An isoleucine lies at the heart of this site, where the side chains of the binder's CDR2 converge among the target's loops and strands. The target is a type I restriction enzyme HsdR N-terminal domain-containing protein from Bacillota, and the binder is a nanobody (VHH). Every structure and binding outcome here is computed, and none has been measured.

Target sequence: NETGDIIDTLSGISLKDTPEERVRQRFIGILQTDYGYAKANIAREVPVQQGSKILLSTDEAEIRADIVVYANKKACLERDQGNILFVVECKKPTVTEGYTQLVSYINNTSAIGGVWTNGEGMYVYKKRNGGEIGLDEILTLPRY

Starting nanobody: EVQLVESGGGLVQAGGSLRLSCVASGITLENDYLAWYRQPPGNERDWVATIYYDMSNEADSVKGRFTVSRDNAKNTLYLQMNSLEPEDTATYYCWDNDNEIWGQGTLVTVSS

In silico complex, binder last:
């Protein structure tokens, strides 16, 4: 929002109000209220690492997962990529792309699956068996 | 009297296979977040594979070679290890995140 701020429900800190941030904040709420994942296990805009190296885009910006749900509070506090349940890719409402980004985040972390959402749609995926590249869509995100 | 007990470790030649089992008692594994870790000699404990409900993932270093699974009727978590390499030598531990317990470990030694 060019004229105002949005509150990060995780930290209570004021953020720039953008369409994508609105989607992220709403989904952070959904994870807690509809699926039962603890606030303490959820993190926003987490850099993605390959080993000890933070991944960069072609223009050298850090690649960040929009939302990460960790298996426990300690993993969340430590940003432990070896202890992630799933990652969430958030897009603003008019965007329908992002599958490749989600695949990349899942493949570079311990995440067992992921979610894509633009606030209007929500798609849930799991890793394919046998080391195949890509994801399988599933009907719903498991409740905690 | 809650515990996880790993078994199936041992000495195997490179290229060989082993299946590790982790049997739970005093708790049920059901849909818990479960993981295998390994600790190579003199090194940190590293993540190997995770299963949660019917979703799973394996570390890049073992992907395509190791498969994690569970059998809720037997209350057992498995790790199928194929195409073993000397770098896979480690003590393997199972972890139940929901109950916050570790197994005691089973040693896997892969000889060249």
């Amino acid at each position: 929002n060019e004229t105002g701020d949005i509150i990060d429900t995780l930290s209570g800190i004021s953020l720039k109000d953008t369409p994508e941030e609105r989607v992220r904040q709403r989904f952070i709420g959904i994870l807690q209220t509809d699926y039962g994942y603890a606030k303490a296990n959820i993190a926003r805009e987490v850099p993605v690492q390959q080993g000890s190296k933070i991944l960069l885009s072609t223009d050298e910006a850090e690649i960040r997962a929009d939302i990460v749900v960790y298996a426990n509070k300690k993993a969340c506090l430590e940003r432990d990529q070896g202890n992630i349940l799933f990652v969430v890719e958030c897009k603003k409402p008019t965007v329908t792309e992002g599958y490749t980004q989600l695949v990349s985040y899942i493949n570079n972390t311990s995440a067992i699956g992921g979610v894509w959402t633009n606030g209007e749609g929500m798609y849930v995926y799991k890793k394919r068996n046998g080391g195949e590249i890509g994801l399988d869509e599933i009907l719903t995100l498991p409740r905690y | 009297e809650v515990q996880l007990v790993e078994s199936g470790g041992g000495l195997v030649q490179a290229g060989g296979s082993l299946r590790l089992s982790c049997v739970a008692s005093g708790i049920t594994l059901e849909n818990d977040y479960l993981a295998w870790y390994r600790q190579p000699p003199g090194n940190e404990r590293d993540w190997v594979a995770t299963i949660y409900y019917d979703m799973s993932n394996e570390a890049d270093s073992v992907k395509g070679r190791f498969t994690v699974s569970r059998d809720n009727a037997k209350n057992t978590l498995y790790l199928q290890m194929n195409s073993l390499e000397p770098e896979d030598t480690a003590t393997y531990y199972c972890w139940d995140n929901d109950n916050e317990i570790w197994g005691q470990g089973t040693l896997v030694t892969v000889s060249s």

Numbering runs sequentially along each chain and follows no antibody scheme. Mutated residues always belong to the binder, and their contact partners to the target. Each trial is compared with the reference, the best design so far.

The first trial combines Thr50→Arg, Tyr53→Trp and Ser56→Gly in CDR2 with Asn97→Trp in CDR3. Thr50 rests on target Ile112, while Ser56 grazes Ile112 and Lys127. Tyr53 lies against Pro142 and hydrogen-bonds to the Arg143 backbone, and Asn97 bonds to Asn72 and the Ala71 backbone. Predicted binding is weaker, and no reliable pose emerges. The larger side chains may crowd the interface, but their effects cannot be separated.

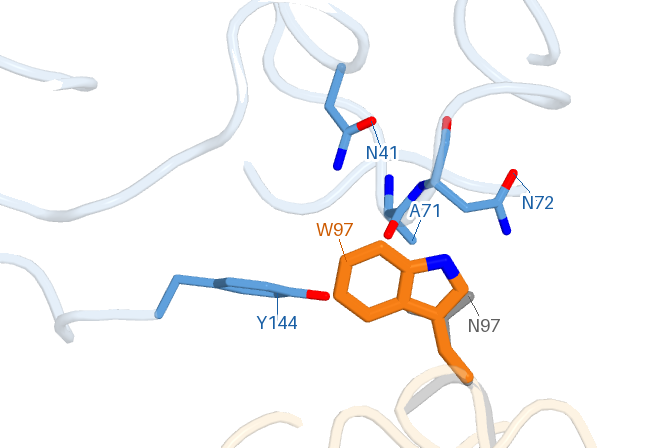
Asn97→Trp overlaid on the reference pose, with the old side chain gray, the new one orange, and target Asn41, Ala71, Asn72 and Tyr144 blue. Here and below, any dashes link polar atoms that lie close in one sampled model; a bond that most other predictions lack is treated as absent in the text.

The second trial introduces Tyr52→Trp, Tyr53→His, Asn57→Asp and Asn97→Arg. In CDR2, Tyr52 hydrogen-bonds to target Tyr37 and contacts Leu85, Ile112 and Pro142, while Asn57 bonds to Lys127 and the backbones of Thr109 and Ala111. The calculation strongly disfavors the set. It finds no dependable complex, perhaps because several polar contacts are disturbed together.

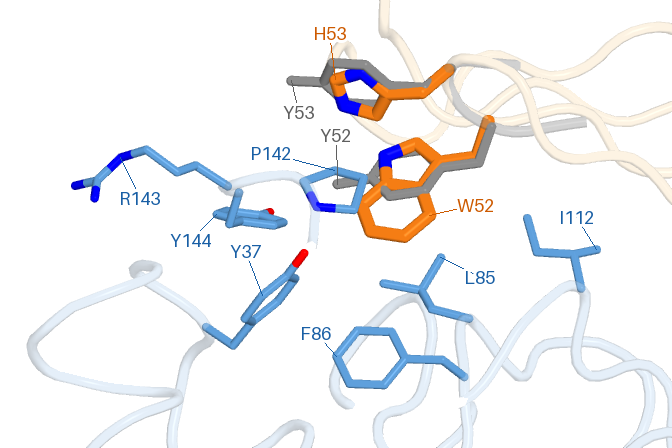
Tyr52→Trp and Tyr53→His near target Tyr37, Leu85, Ile112 and Pro142.

Asp54→Thr replaces a CDR2 residue that forms a salt bridge with target Lys126. The result is a large predicted loss, with no credible pose. Removing the charge may be responsible, although branched threonine could also suit the loop's shape poorly.

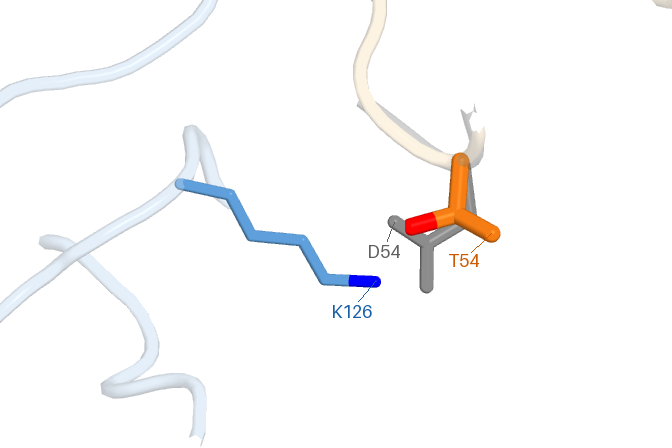
Asp54→Thr beside target Lys126.

The fourth trial brings together Tyr33→Arg, Tyr52→Leu, Met55→Trp and Asp98→Arg. Tyr33, in CDR1, covers target Ala71 and Leu85 and hydrogen-bonds to Asn83. Met55, in CDR2, nestles against Ile112, Lys126 and Pro142, whereas Asp98, in CDR3, has no steady partner. Predicted binding is much weaker, and the binder's placement becomes uncertain. Taking two aromatic rings off a largely nonpolar patch is a plausible cause.

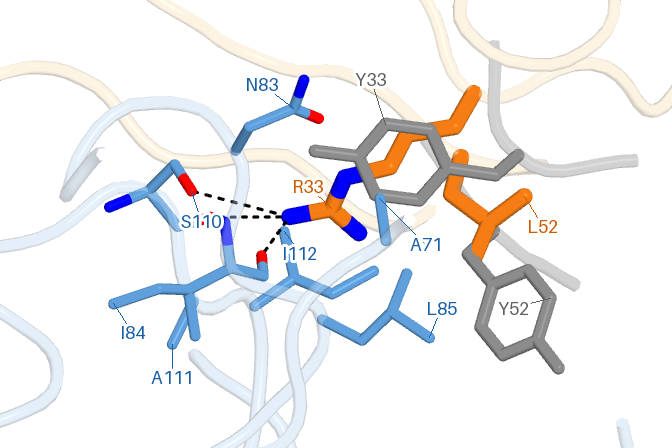
Tyr33→Arg and Tyr52→Leu near target Ala71, Asn83, Leu85 and Ile112.

Asn97→Asp turns the amide that contacts target Ala71 and Asn72 into a carboxylate. This mutation is expected to reduce affinity, and it yields no reliable pose. Aspartate has nearly the same shape but cannot donate a side-chain hydrogen bond, which suggests that the site prefers a neutral donor.

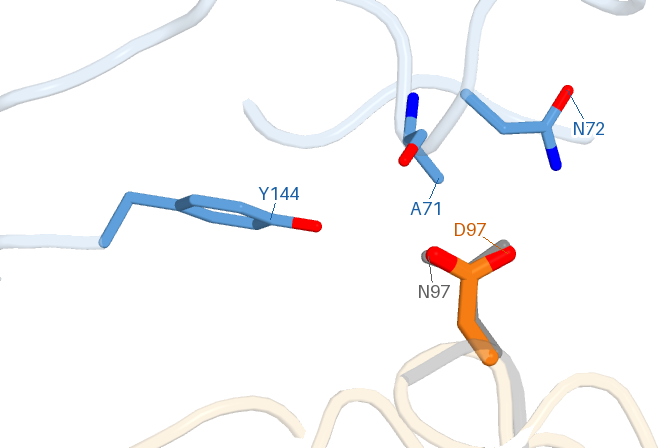
Asn97→Asp overlaid on the reference pose, near target Ala71, Asn72 and Tyr144.

Tyr33→Thr substitutes a short side chain for the ring lying on target Ala71 and Leu85. It is strongly disfavored by the calculation, which cannot place the binder confidently. Threonine retains a hydroxyl but probably lacks the reach to cover this nonpolar surface.

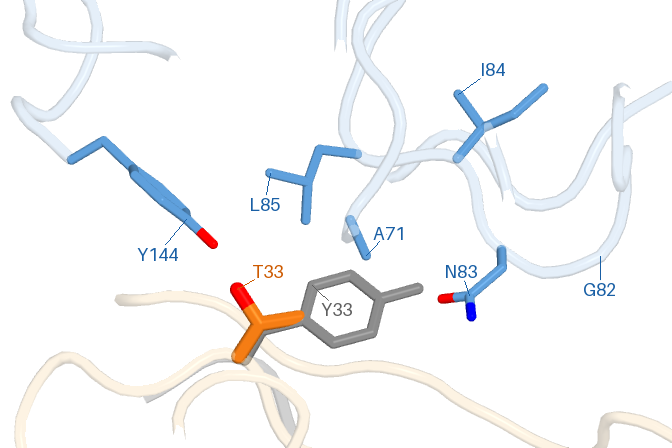
Tyr33→Thr near target Ala71, Asn83 and Leu85.

Thr50→Val exchanges a hydroxyl for a methyl group next to target Ile112. Predicted binding is essentially unchanged, so the reference stands. Valine only brushes Gly82, Ser110 and Ile112, and binder Tyr33 loses its bond to Asn83. Extra hydrophobicity at this size appears to offer little.

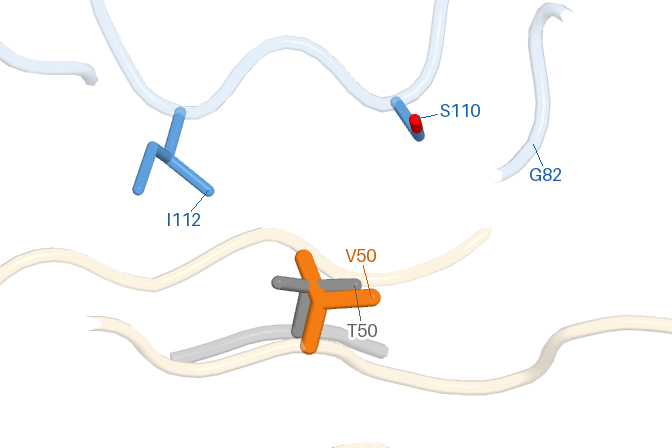
Thr50→Val near target Gly82, Ser110 and Ile112.

The eighth trial joins Tyr33→Phe, Tyr53→Trp, Asp54→Asn and Met55→Thr, at positions whose partners include target Leu85, Pro142, Lys126 and Ile112, respectively. A large predicted loss follows, without a trustworthy complex. The three adjacent CDR2 mutations may upset the fit around Lys126 and Pro142, though no mutation is tested alone.

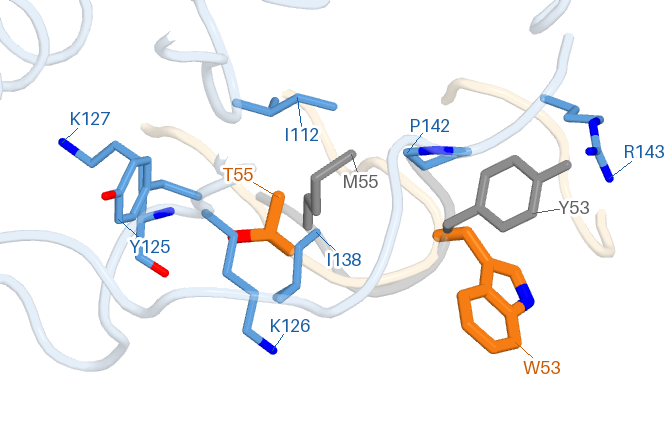
Met55→Thr and Tyr53→Trp overlaid on the reference pose, near target Ile112, Lys126, Pro142 and Arg143.

Asp32→Asn neutralizes a CDR1 residue with no consistent target contact. The calculation is indifferent, and the starting design remains the reference. Binder Trp47 loses contact with Gly82, and binder Asn57 with Ser110, apparently at little cost.

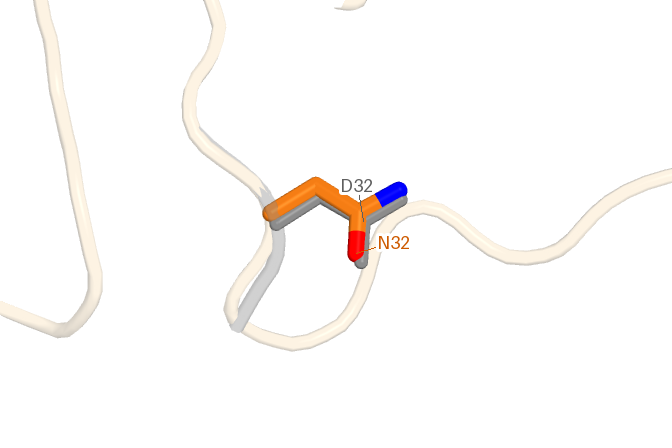
Asp32→Asn, with no target residue near enough to draw.

The tenth trial combines Asp32→Asn, Tyr33→Phe, Ser56→Trp and Asn57→Ser. Beforehand, Tyr33 lies on target Ala71 and Leu85, Ser56 scarcely reaches the target, and Asn57 engages Lys127 and the loop from Thr109 to Ile112. Predicted binding is much stronger, and all four mutations enter the reference.

Phe33 still covers Ala71 and Leu85, suggesting that the ring matters more than the hydroxyl, while Asn32 remains without a partner. Trp56 lies against target Asn129 and hydrogen-bonds to it through both backbone and side chain. Ser57 touches Ile112 and bonds to Lys127 and the Ser110 backbone. Elsewhere in CDR2, Glu58 gains a bond to Asn129, and Tyr52 and Met55 reach target Phe86. Binder Thr50 loosens from Ile112, and the Asp54 salt bridge disappears, so that bridge is dispensable here. The new hold on Asn129 may contribute to the gain, but this trial cannot apportion credit.

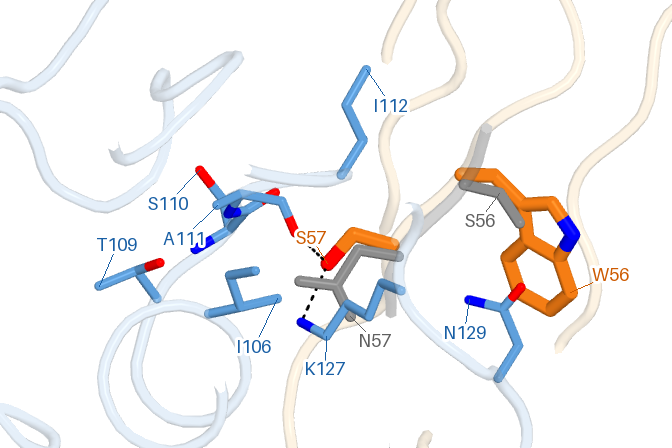
Asn57→Ser and Ser56→Trp near target Ser110, Ile112, Lys127 and Asn129.

Thr50→Ser removes a methyl group from a residue that now only skims target Ile112. The mutation is favored by the calculation and is carried forward. Serine touches Ile112 just as lightly, so the contacts do not explain the gain.

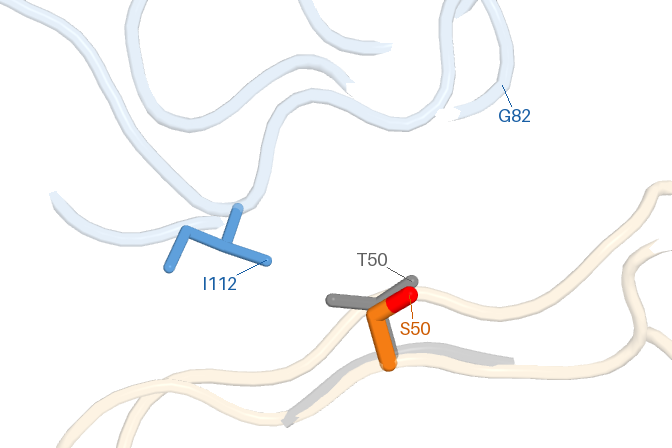
Thr50→Ser near target Gly82 and Ile112.

The twelfth trial makes Tyr52→Ile, Asp54→Gln, Glu58→Lys and Asp98→Leu. Tyr52 now sits among target Tyr37, Leu85, Phe86 and Ile112, and Glu58 bonds to Asn129 and the Gly130 backbone. Asp54 and Asp98 merely graze Lys126 and Tyr144, respectively. The combination is expected to reduce affinity sharply, and no convincing pose remains. Loss of the ring and a new positive charge in the region of target Lys127 are both possible causes.

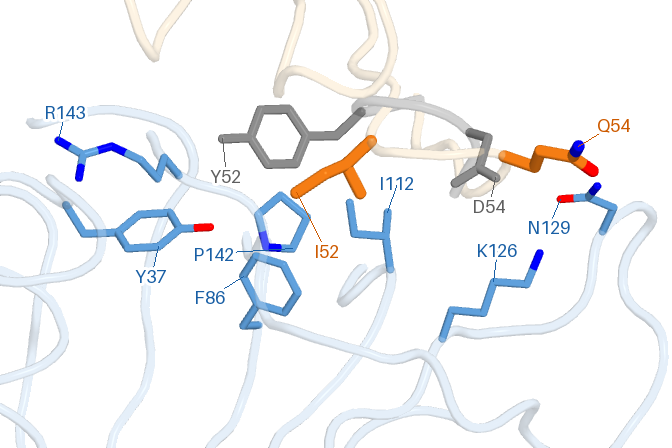
Tyr52→Ile and Asp54→Gln near target Tyr37, Phe86, Ile112 and Lys126.

Next come Phe33→Pro, Tyr53→Gln, Met55→Val and Glu58→Thr. The first three positions cover target Ala71, Leu85, Phe86, Ile112 and Pro142 between them, and the fourth bonds to Asn129 and Gly130. The predicted loss is large, and the binding mode is unresolved. Smaller side chains probably leave nonpolar surface uncovered, and proline may also distort CDR1.

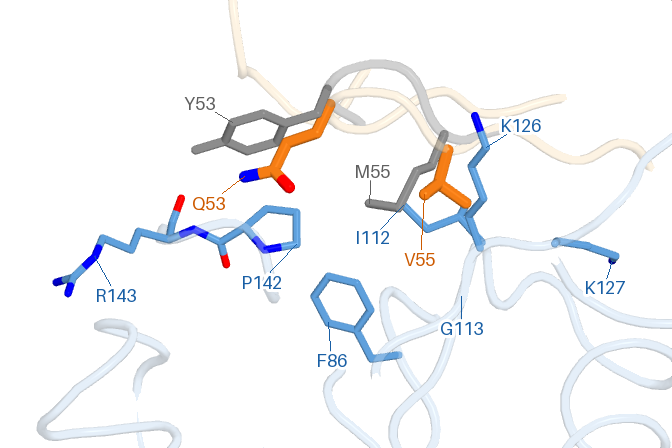
Met55→Val and Tyr53→Gln overlaid on the reference pose, near target Phe86, Ile112, Lys126 and Pro142.

Ser57→Asn restores the starting residue where serine bonds to target Ser110 and Lys127. Predicted binding is weaker, so serine stays. Asparagine bonds to the backbones of Thr109, Ser110 and Ala111 as well as to Lys127, but binder Glu58 loses its bond to Gly130. The larger residue may gain local bonds at the expense of its neighbor's fit.

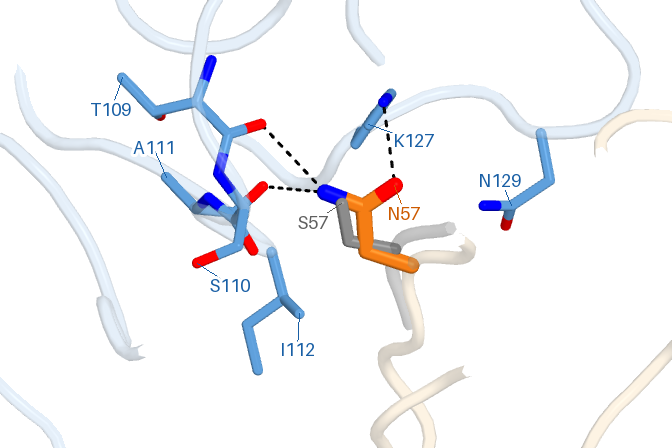
Ser57→Asn near target Thr109, Ser110, Ala111 and Lys127.

The fifteenth trial alters CDR2 with Ser50→Tyr, Tyr52→Phe, Tyr53→Ile and Glu58→Gln. Ser50 hardly meets target Ile112, while the others hydrogen-bond to Tyr37, Arg143 and the Asn129 loop, respectively. The calculation strongly disfavors this variant and gives no secure pose. Losing both tyrosine hydroxyls could be responsible, as could bulk at position 50.

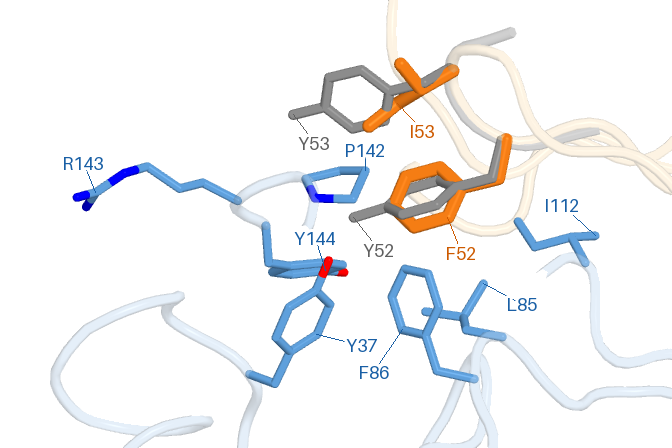
Tyr52→Phe and Tyr53→Ile overlaid on the reference pose, near target Tyr37, Phe86, Pro142 and Arg143.

Asn97→Tyr places an aromatic ring where the amide bonds to target Ala71 and Asn72. Predicted binding is far weaker, with no reliable complex. Together with the aspartate result, this suggests a preference for a compact, neutral amide.

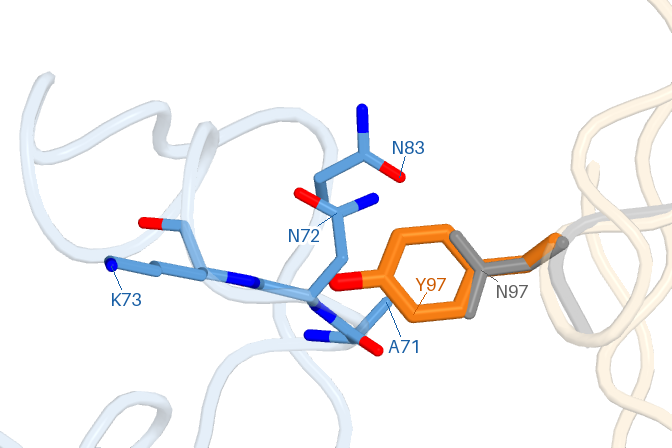
Asn97→Tyr near target Ala71, Asn72, Lys73 and Asn83.

The best design is therefore that of the eleventh trial, carrying Asp32→Asn, Tyr33→Phe, Thr50→Ser, Ser56→Trp and Asn57→Ser. Its predicted binding is much stronger than that of the starting nanobody, although confidence in the modelled interface is only moderate.

Final nanobody: EVQLVESGGGLVQAGGSLRLSCVASGITLENNFLAWYRQPPGNERDWVASIYYDMWSEADSVKGRFTVSRDNAKNTLYLQMNSLEPEDTATYYCWDNDNEIWGQGTLVTVSS

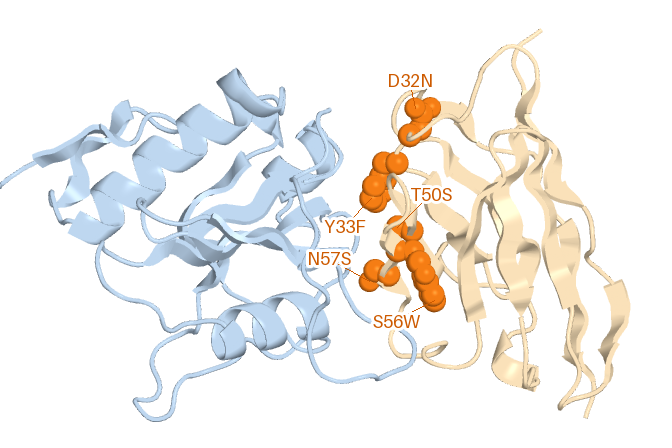
The final complex, with the target pale blue, the binder pale orange and the mutated side chains as orange spheres.

Against this target, the predictions favor a nonpolar core bordered by hydrogen bonds, supplied mostly by CDR2. An aromatic ring at binder position 33 covers target Ala71 and Leu85. Binder Tyr52, Tyr53 and Met55 spread over target Tyr37, Phe86, Ile112 and Pro142, though they are only ever mutated in groups. At the border, the favored binder has Ser57 against the target's Ser110 loop, Trp56 and Glu58 on target Asn129, and the Asn97 amide beside target Ala71 and Asn72. Of these, only positions 57 and 97 are supported by single mutations.

The calculations also favor a small serine at binder position 50 and retention of Asp54, even though its salt bridge does not persist. They argue against removing the ring at 33, placing charge or bulk at 97, lengthening Ser57 to asparagine, and replacing several core residues at once.